The starting design is an 87-residue helical minibinder that lays its first two helices against a DUF3991 domain-containing protein from Gemmiger sp. Nothing here has been tested at the bench: the structures and all effects on binding are a model's predictions.

Target sequence: MGKYQKNIEAARRITVMQYLETYHPGELVRKTDREYCTRTHDSLIITPANGFFHWFSHHVGGNNAIDYLTKVEGMDFVSAVRLLNEMTPVVVSFQPAKAAPAKLHEPRPFTLPTPDRNAEAVAAYLMHRGISPKVLRFCVNSKILYQTTRGSYRNCVFVGKDEHGVARCAFQRGCQGTFRGDVSGSQKQYGFLISAED

Starting binder sequence: MELVNEFRDVYELMLYLALDGDSGAFRNFLFYIVSQLRKKLSKGKLSKEELEDIKESIEEFVEKLKSKGKDKYAEEFERAFKAVFGR

Here is the predicted structure of the unmutated complex.
């Protein structure tokens, strides 16, 4: 059994709730005495007693953070394991996480992920997908597109700004896989929303 | 003229987002564009010619989205601007 198998085993011990509390603070919302949902996907139900989750609208589920990252956030398996291994020394004490009782459906503060000093990986990623440098330069200069880092992985951040220049919502997409999702606390604007489950 | 060109730049990235299924990111850029348009309209900073150029760009992009099979995105894009123009 090599180092890779030990890394997988360590990552399997991390629950969805531990992952969300570390990387998406405020995403867990208490729905009932025994169930949580995510603020982004209210049909994604997490059961603290066993650590299972089920995303009813998409008919997927799992029992650990690897399953969540791959099935919900679209990250490839190797990348998910690597990300969770970067957490593992902090979360060694294991039990199925019981989130502290959260106030039901309370809005979470909106905080943009910290920008990296440059957007080189984001620009390379999007240029490879056919986006012209002129377009990327405009979006970065307007601060509606930027780069952030989660663990050792870089993400594109796509920001919605209101007419006063204030960021009200943001969406992330990984440069090294299929990770994507709303930033915690993103505000829905009446009449402009397309379902995130699309 | 400058605003419509900025919108067309954002449309290029929005098309990629629609094709890749990143509805959250698409929605955020739609919100940005609508907000910029509202800001310019409230300040009276758009000529009739600039406004017509923007309307034309919106119609062109709606048709582009439909031509790529992204009718849901096209409908939402179009609906966002109907509220702005009172249609």
């Amino acid at each position: 059994m090599g180092k890779y198998q030990k890394n997988i085993e360590a990552a399997r011990r991390i629950t969805v709730m531990q992952y969300l509390e570390t990387y998406h603070p405020g995403e867990l919302v208490r729905k009932t005495d025994r169930e949580y949902c995510t603020r982004t996907h209210d049909s994604l139900i997490i059961t603290p007693a066993n650590g299972f989750f089920h995303w009813f609208s998409h008919h997927v589920g799992g029992n650990n953070a690897i399953d969540y990252l791959t099935k919900v956030e679209g990250m490839d398996f190797v990348s998910a394991v690597r990300l969770l291994n970067e957490m593992t020394p902090v979360v060694v004490s294991f039990q199925p996480a019981k989130a502290a009782p959260a106030k039901l459906h309370e809005p979470r503060p909106f905080t943009l992920p910290t920008p990296d000093r440059n957007a080189e990986a984001v620009a390379a990623y999007l240029m490879h997908r056919g986006i012209s440098p002129k377009v990327l330069r405009f979006c970065v200069n307007s601060k509606i597109l930027y780069q952030t880092t989660r663990g050792s992985y870089r993400n594109c951040v796509f920001v919605g700004k209101d007419e006063h220049g204030v960021a009200r919502c943001a969406f992330q997409r990984g440069c090294q896989g299929t990770f994507r999702g709303d930033v915690s606390g993103s505000q829905k604007q009446y009449g402009f929303l397309i379902s995130a489950e699309d | 003229m400058e605003l419509v060109n900025e919108f067309r730049d954002v449309y290029e990235l929005m098309l990629y987002l629609a094709l890749d299924g990143d509805s959250g990111a698409f929605r955020n850029f739609l919100f940005y564009i609508v907000s910029q348009l509202r800001k310019k309209l409230s300040k009276g900073k758009l000529s009739k010619e600039e406004l017509e150029d923007i309307k034309e760009s919106i119609e062109e992009f709606v048709e582009k989205l439909k031509s790529k099979g992204k009718d849901k995105y096209a409908e939402e894009f179009e609906r966002a601007f109907k509220a702005v123009f009172g249609r």

On the binder's first helix, Val10, Leu13, Tyr16 and Leu17 cover a mostly nonpolar target surface that includes Leu126, Ile131, Phe138 and Phe158. The binder's Asp20 and Asp22, where the chain turns, pair with target Arg173 and Arg180. The second helix runs back across target Phe158 toward Lys161, Asp162 and Glu163. Each variant below mutates the best design so far and is compared with it.

The first variant changes valine 10 to aspartate and asparagine 28 to serine, and it scores far below the starting design. Originally, Val10 rests on target Phe138, while Asn28 hydrogen-bonds to the backbone of target Phe158. The variant cannot be placed reliably. A charge against an aromatic ring is a plausible problem, but the two mutations are not separated.

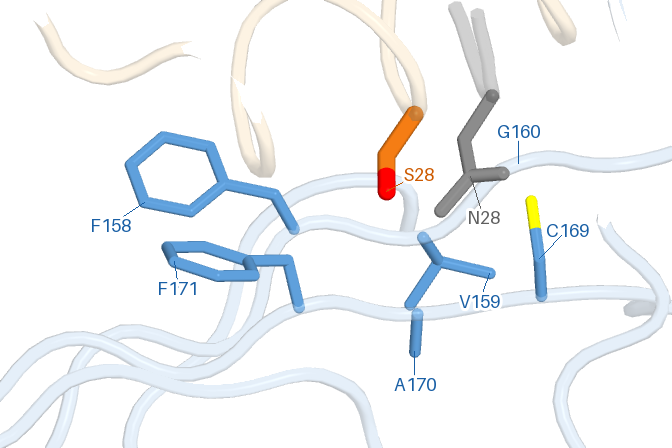
Asparagine 28 to serine, with the old side chain gray, the new one orange, and target residues including Phe158 and Cys169 blue. Dashes in these pictures mark polar contacts in a single prediction; the description keeps to bonds found in a majority of the models.

Changing aspartate 20 to glutamate improves the modelled interface. The longer side chain gives up the salt bridges to target Arg173 and Arg180, though the backbone hydrogen bond to Arg180 stays, and binder Glu76 picks up a contact with target Leu193. These contacts do not readily explain the gain. Glu20 is carried forward.

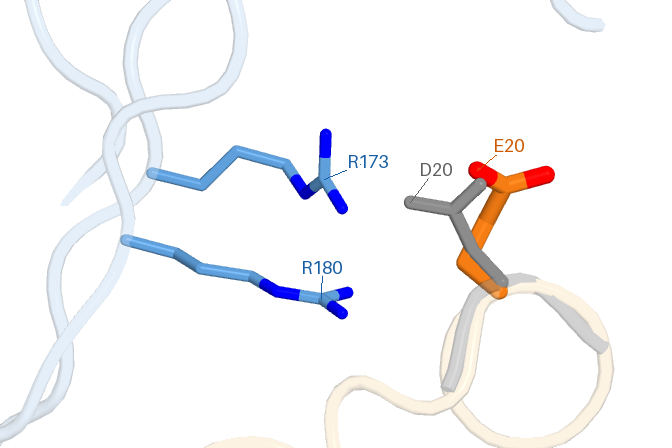
Aspartate 20 to glutamate, beside target Arg173 and Arg180.

Asparagine 28 to aspartate with phenylalanine 31 to isoleucine makes a much poorer predicted binder. Residue 28 moves its hydrogen bond from the backbone of target Phe158 to that of Phe171. Phe31 spans target Gly160, Lys161, Asp162, Arg168 and Tyr190, whereas Ile31 reaches only Gly160 and Phe192. The lost coverage, the new charge or both may be responsible.

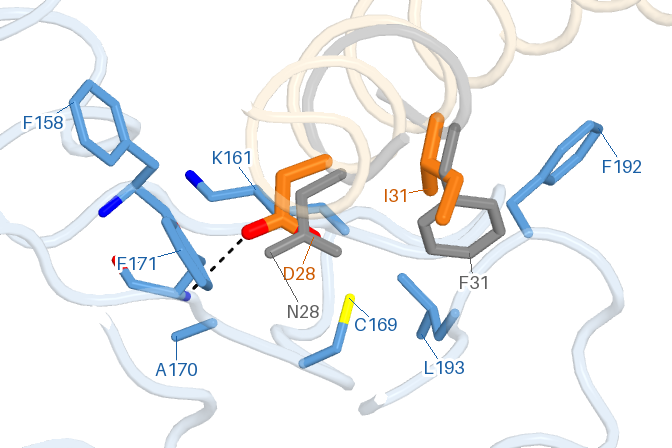
Phenylalanine 31 to isoleucine and asparagine 28 to aspartate, near target Phe158, Lys161, Phe171 and Phe192.

With glutamate 12 to asparagine and serine 23 to alanine, the modelled interface deteriorates sharply, leaving no dependable pose. Glu12 normally hydrogen-bonds to both the backbone and side chain of target Ser132, while Ser23 has no lasting target contact. Suspicion therefore falls on Asn12, which may be too short to make those bonds.

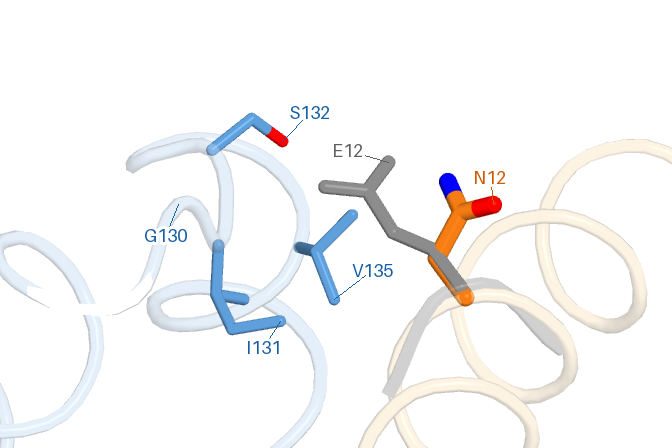
Glutamate 12 to asparagine, overlaid on the earlier pose near target Ser132 and Val135.

Tyrosine 16 to valine plus phenylalanine 26 to isoleucine is predicted to be very damaging. Tyr16 lies across target Leu126, Arg129 and Ile131, but valine only grazes Arg129, and residue 26 loses target Ile194. The binder also shifts, breaking the links from its Asp9 and Glu12 to target Lys134 and Ser132. One or both rings may help hold the first helix in place.

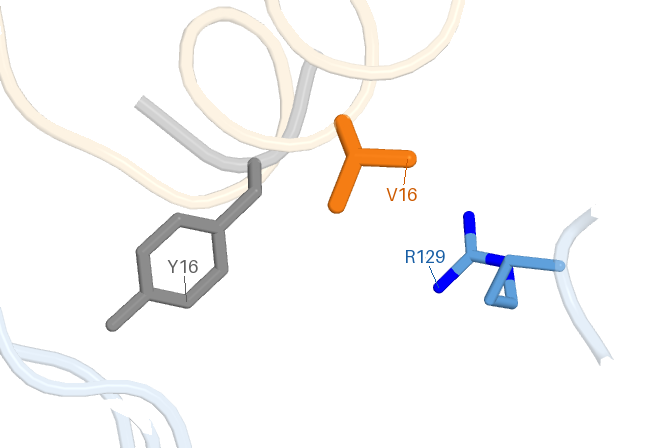
Tyrosine 16 to valine beside target Arg129, with the old binder overlaid on the new pose.

Mutating alanine 83 to arginine leaves predicted binding about the same. This fourth-helix position goes from no consistent contact to brushing target Leu193, while binder Phe26 and Tyr73 let go of target Ile194. That edge of the interface seems to matter little, and the mutation is not kept.

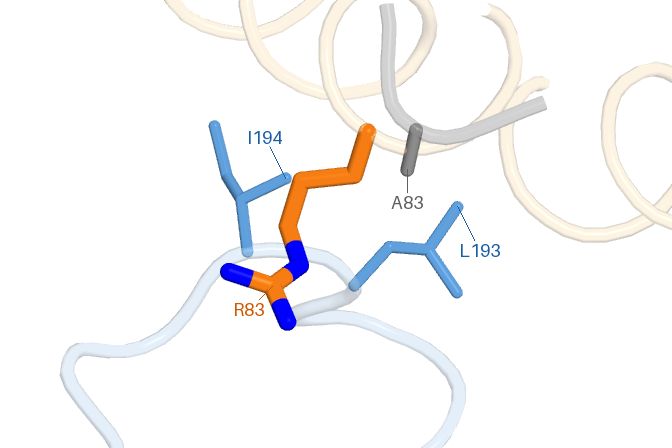
Alanine 83 to arginine, near target Leu193 and Ile194.

A variant combining phenylalanine 31 to tryptophan and tyrosine 32 to leucine scores far below the best design so far. The original rings sit against the target's Gly160 to Asp162 stretch and Ile144, respectively, and the variant's placement is uncertain. Tryptophan may be too bulky, or leucine a poor substitute against Ile144.

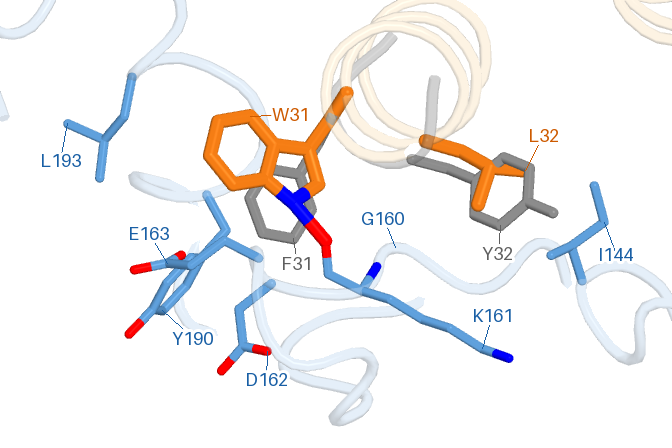
Phenylalanine 31 to tryptophan and tyrosine 32 to leucine, near target Ile144, Gly160, Lys161 and Tyr190.

Pairing leucine 13 to glutamate with glutamate 76 to histidine gives a far poorer predicted binder, with no convincing docked position. Leu13 nestles against target Leu126 and Ile131, and Glu76 touches target Leu193 and Ile194. Burying a carboxylate among nonpolar side chains is costly, which makes Glu13 the likelier cause.

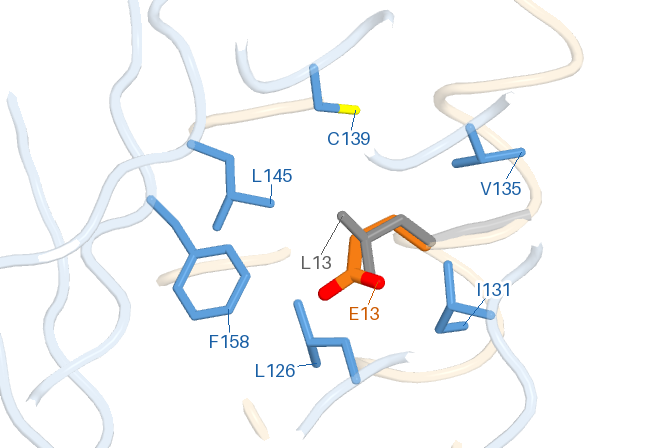
Leucine 13 to glutamate, overlaid on the earlier pose among target Leu126, Ile131 and Phe158.

The modelled interface deteriorates greatly after glutamate 12 to arginine and lysine 72 to arginine.

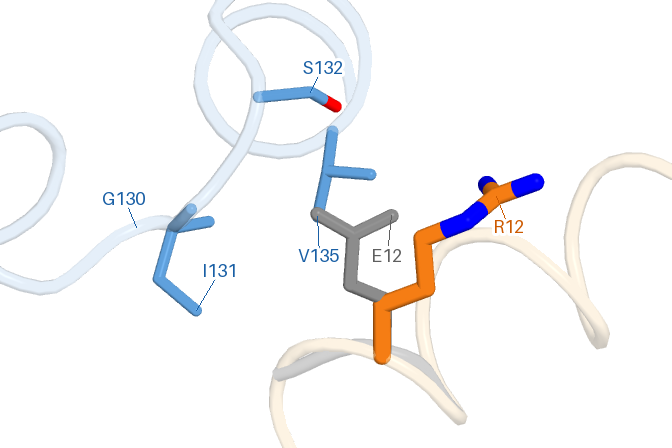
Glutamate 12 to arginine, overlaid on the earlier pose near target Ser132 and Val135.

Glutamate 6 to lysine together with arginine 27 to lysine is predicted to be strongly damaging. Lys6 still lies on target Phe138, but Lys27 loses the arginine's contact with target Phe192. Binder Asp22 also comes away from target Phe171, and binder Phe26 and Tyr73 from target Ile194. Arginine's flat end may suit Phe192 better, though the charge reversal at position 6 could also contribute.

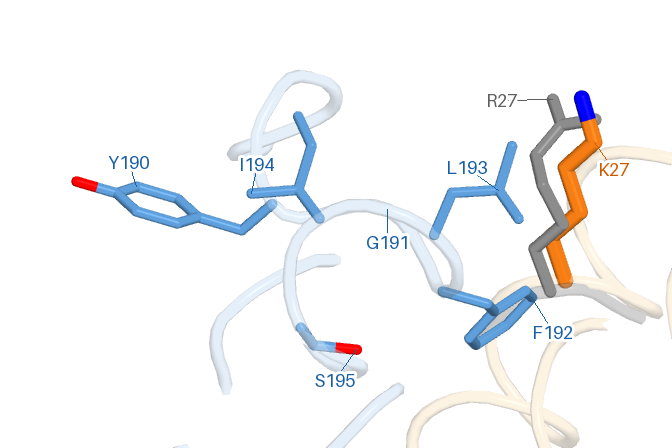
Arginine 27 to lysine, near target Tyr190, Phe192 and Ile194.

On its own, leucine 13 to asparagine scores far below the best design so far. With the leucine gone from target Leu126 and Ile131, the model finds no trustworthy pose. Asparagine is similar in size and uncharged, so polarity alone appears enough to disrupt this patch, which fits the result with glutamate here.

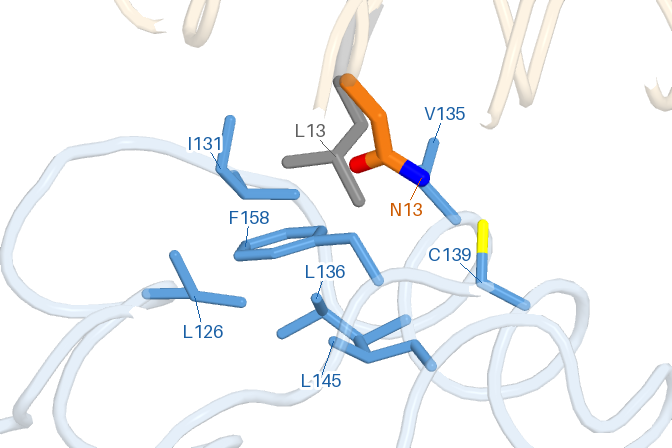
Leucine 13 to asparagine, overlaid on the earlier pose among target Leu126, Ile131, Leu145 and Phe158.

Phenylalanine 29 to isoleucine with glutamate 76 to lysine is predicted to be tolerated, with little net change. Ile29 covers target Ile144 and Phe158 as the ring did, suggesting that another hydrophobic shape can serve. Lys76 leaves the target, while binder Arg27 gains a salt bridge to target Asp182. Neither mutation is retained.

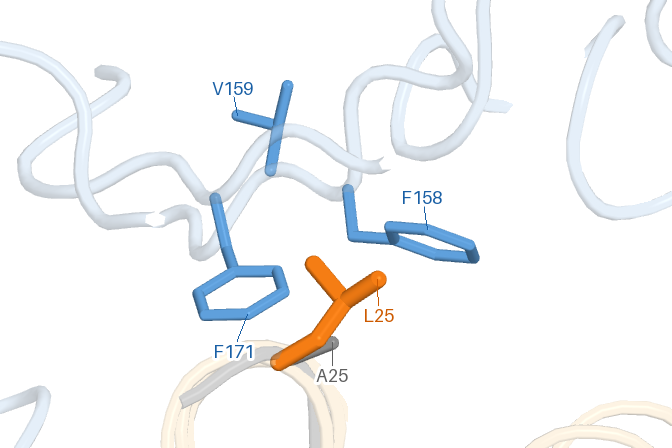
Alanine 25 to leucine, overlaid on the earlier pose near target Phe158 and Phe171.

That last variant is preceded in the run by tyrosine 16 to asparagine with alanine 25 to leucine, a much poorer predicted binder that cannot be placed reliably. It removes the ring from target Leu126, Arg129 and Ile131, and adds bulk where Ala25 fits against target Phe158 and Phe171. Either lost packing or crowding could account for it.

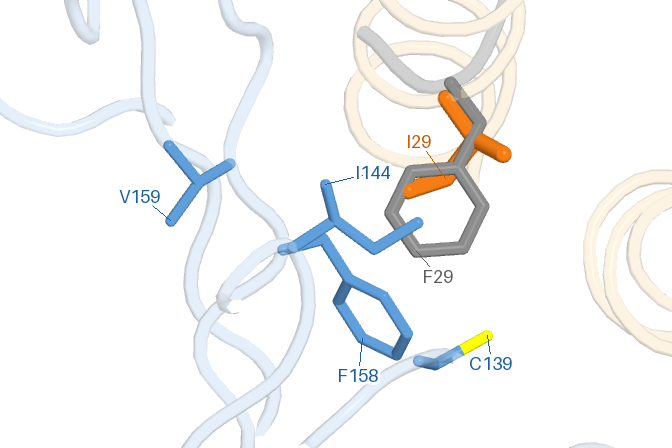
Phenylalanine 29 to isoleucine, beside target Ile144 and Phe158.

Changing phenylalanine 31 to aspartate makes the modelled interface deteriorate severely, and no clear pose emerges. A broad ring gives way to a short, charged side chain close to target Asp162, so lost packing may be compounded by repulsion.

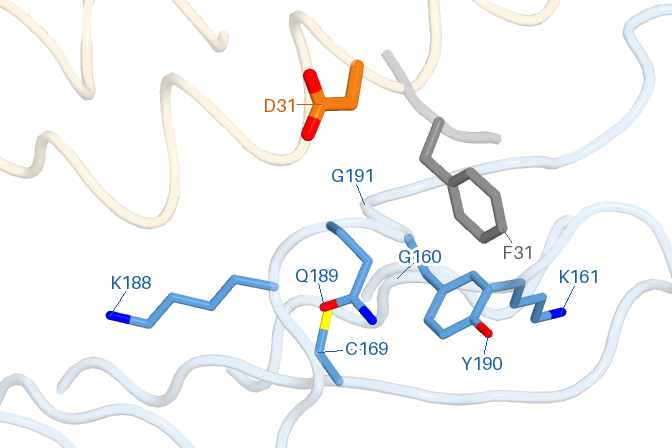
Phenylalanine 31 to aspartate, near target Gly160, Lys161 and Tyr190.

Phenylalanine 31 to threonine yields a far poorer predicted binder. Threonine only skims target Lys161 and Tyr190, and binder Lys39 loses its contact with target Glu163. Since no charge is introduced, the ring's size and fit look important in themselves.

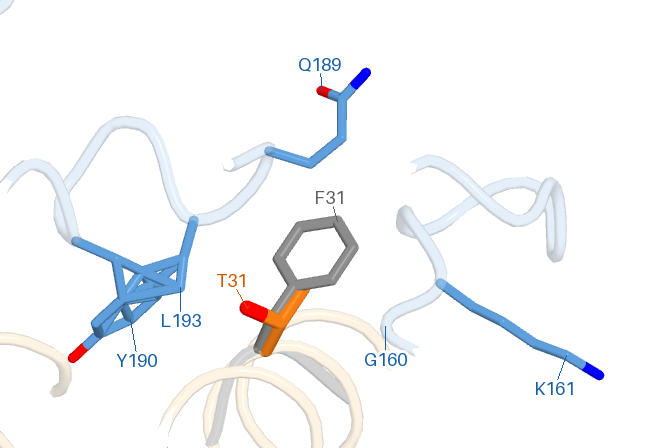
Phenylalanine 31 to threonine near target Lys161 and Tyr190, with the old binder overlaid on the new pose.

Aspartate 9 to tryptophan scores level with the best design so far. A salt bridge to target Lys134 is exchanged for packing along Lys134 and Phe138, while contact with Val135 continues. The effects may roughly cancel, and Asp9 stays.

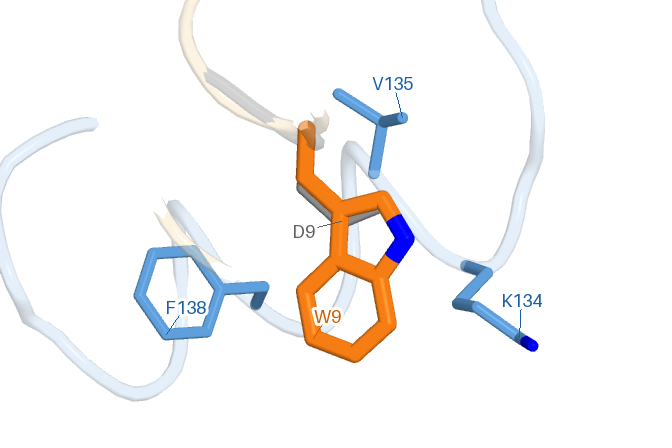
Aspartate 9 to tryptophan, beside target Lys134, Val135 and Phe138.

Tyrosine 16 to tryptophan with asparagine 28 to alanine is predicted to be advantageous. Trp16 keeps target Leu126, Arg129 and Ile131 and extends to Tyr125 and Arg173. Binder Glu20 and Asp22 also gain packing against target Arg173 and Arg180, respectively. Ala28 makes only light contact and drops the hydrogen bond to target Phe158, so that bond seems dispensable. The larger ring is a plausible source of the gain, but neither mutation is tested alone. Both are carried forward.

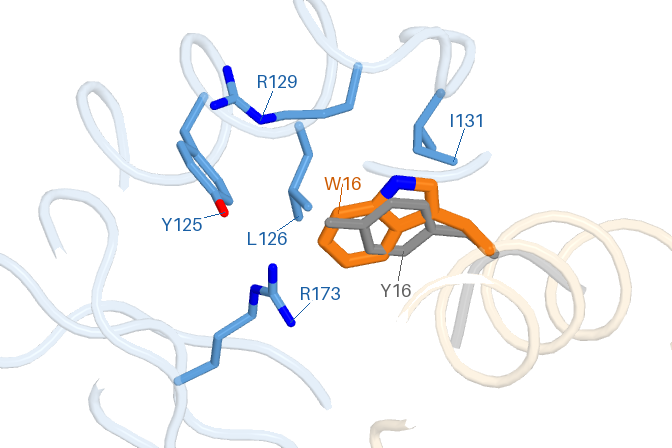
Tyrosine 16 to tryptophan, among target Tyr125, Leu126, Arg129, Ile131 and Arg173.

Glutamate 6 to glutamine leaves the modelled interface essentially unchanged. Both side chains lie on target Phe138, suggesting that this contact does not need a negative charge. The mutation is not adopted.

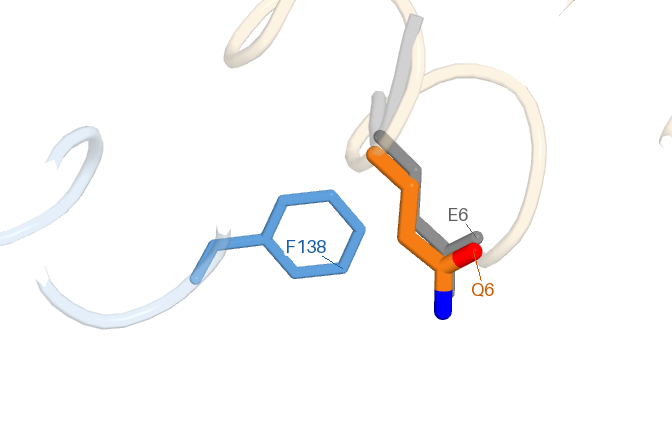
Glutamate 6 to glutamine, beside target Phe138.

The best design overall carries aspartate 20 to glutamate, tyrosine 16 to tryptophan and asparagine 28 to alanine. It is a better predicted binder than the start, with a confidently modelled interface in which Glu20 forms a salt bridge to target Arg173.

Final binder sequence: MELVNEFRDVYELMLWLALEGDSGAFRAFLFYIVSQLRKKLSKGKLSKEELEDIKESIEEFVEKLKSKGKDKYAEEFERAFKAVFGR

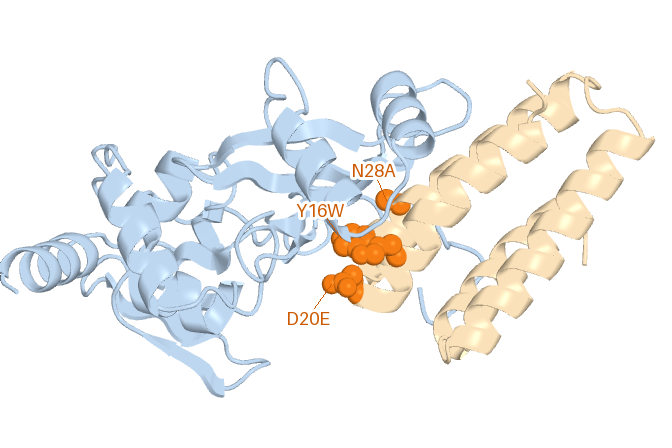
The final complex, with the target pale blue, the binder pale orange and the side chains that differ from the start as orange spheres.

Against this target, the predictions favor three anchors on the binder: a nonpolar leucine at 13, a large aromatic at 16 facing target Leu126, Arg129 and Ile131, and phenylalanine at 31 over target Gly160 to Asp162. Around them, the best design keeps acidic residues at 20 and 22 beside the target's arginines, and small alanines at 25 and 28.

The predictions also favor glutamate at 12 to accept hydrogen bonds from target Ser132, which arginine's side chain cannot do. Both replacements there leave no reliable pose, and although each comes with a second mutation, binder Ser23 and Lys72 have no lasting target contact. Binder positions 9, 29, 76 and 83 appear more forgiving, as does glutamine at 6. The changes to avoid are polar residues at 13, smaller side chains at 31 and probably 16, and, on less direct evidence, losing Arg27 or adding bulk at 25.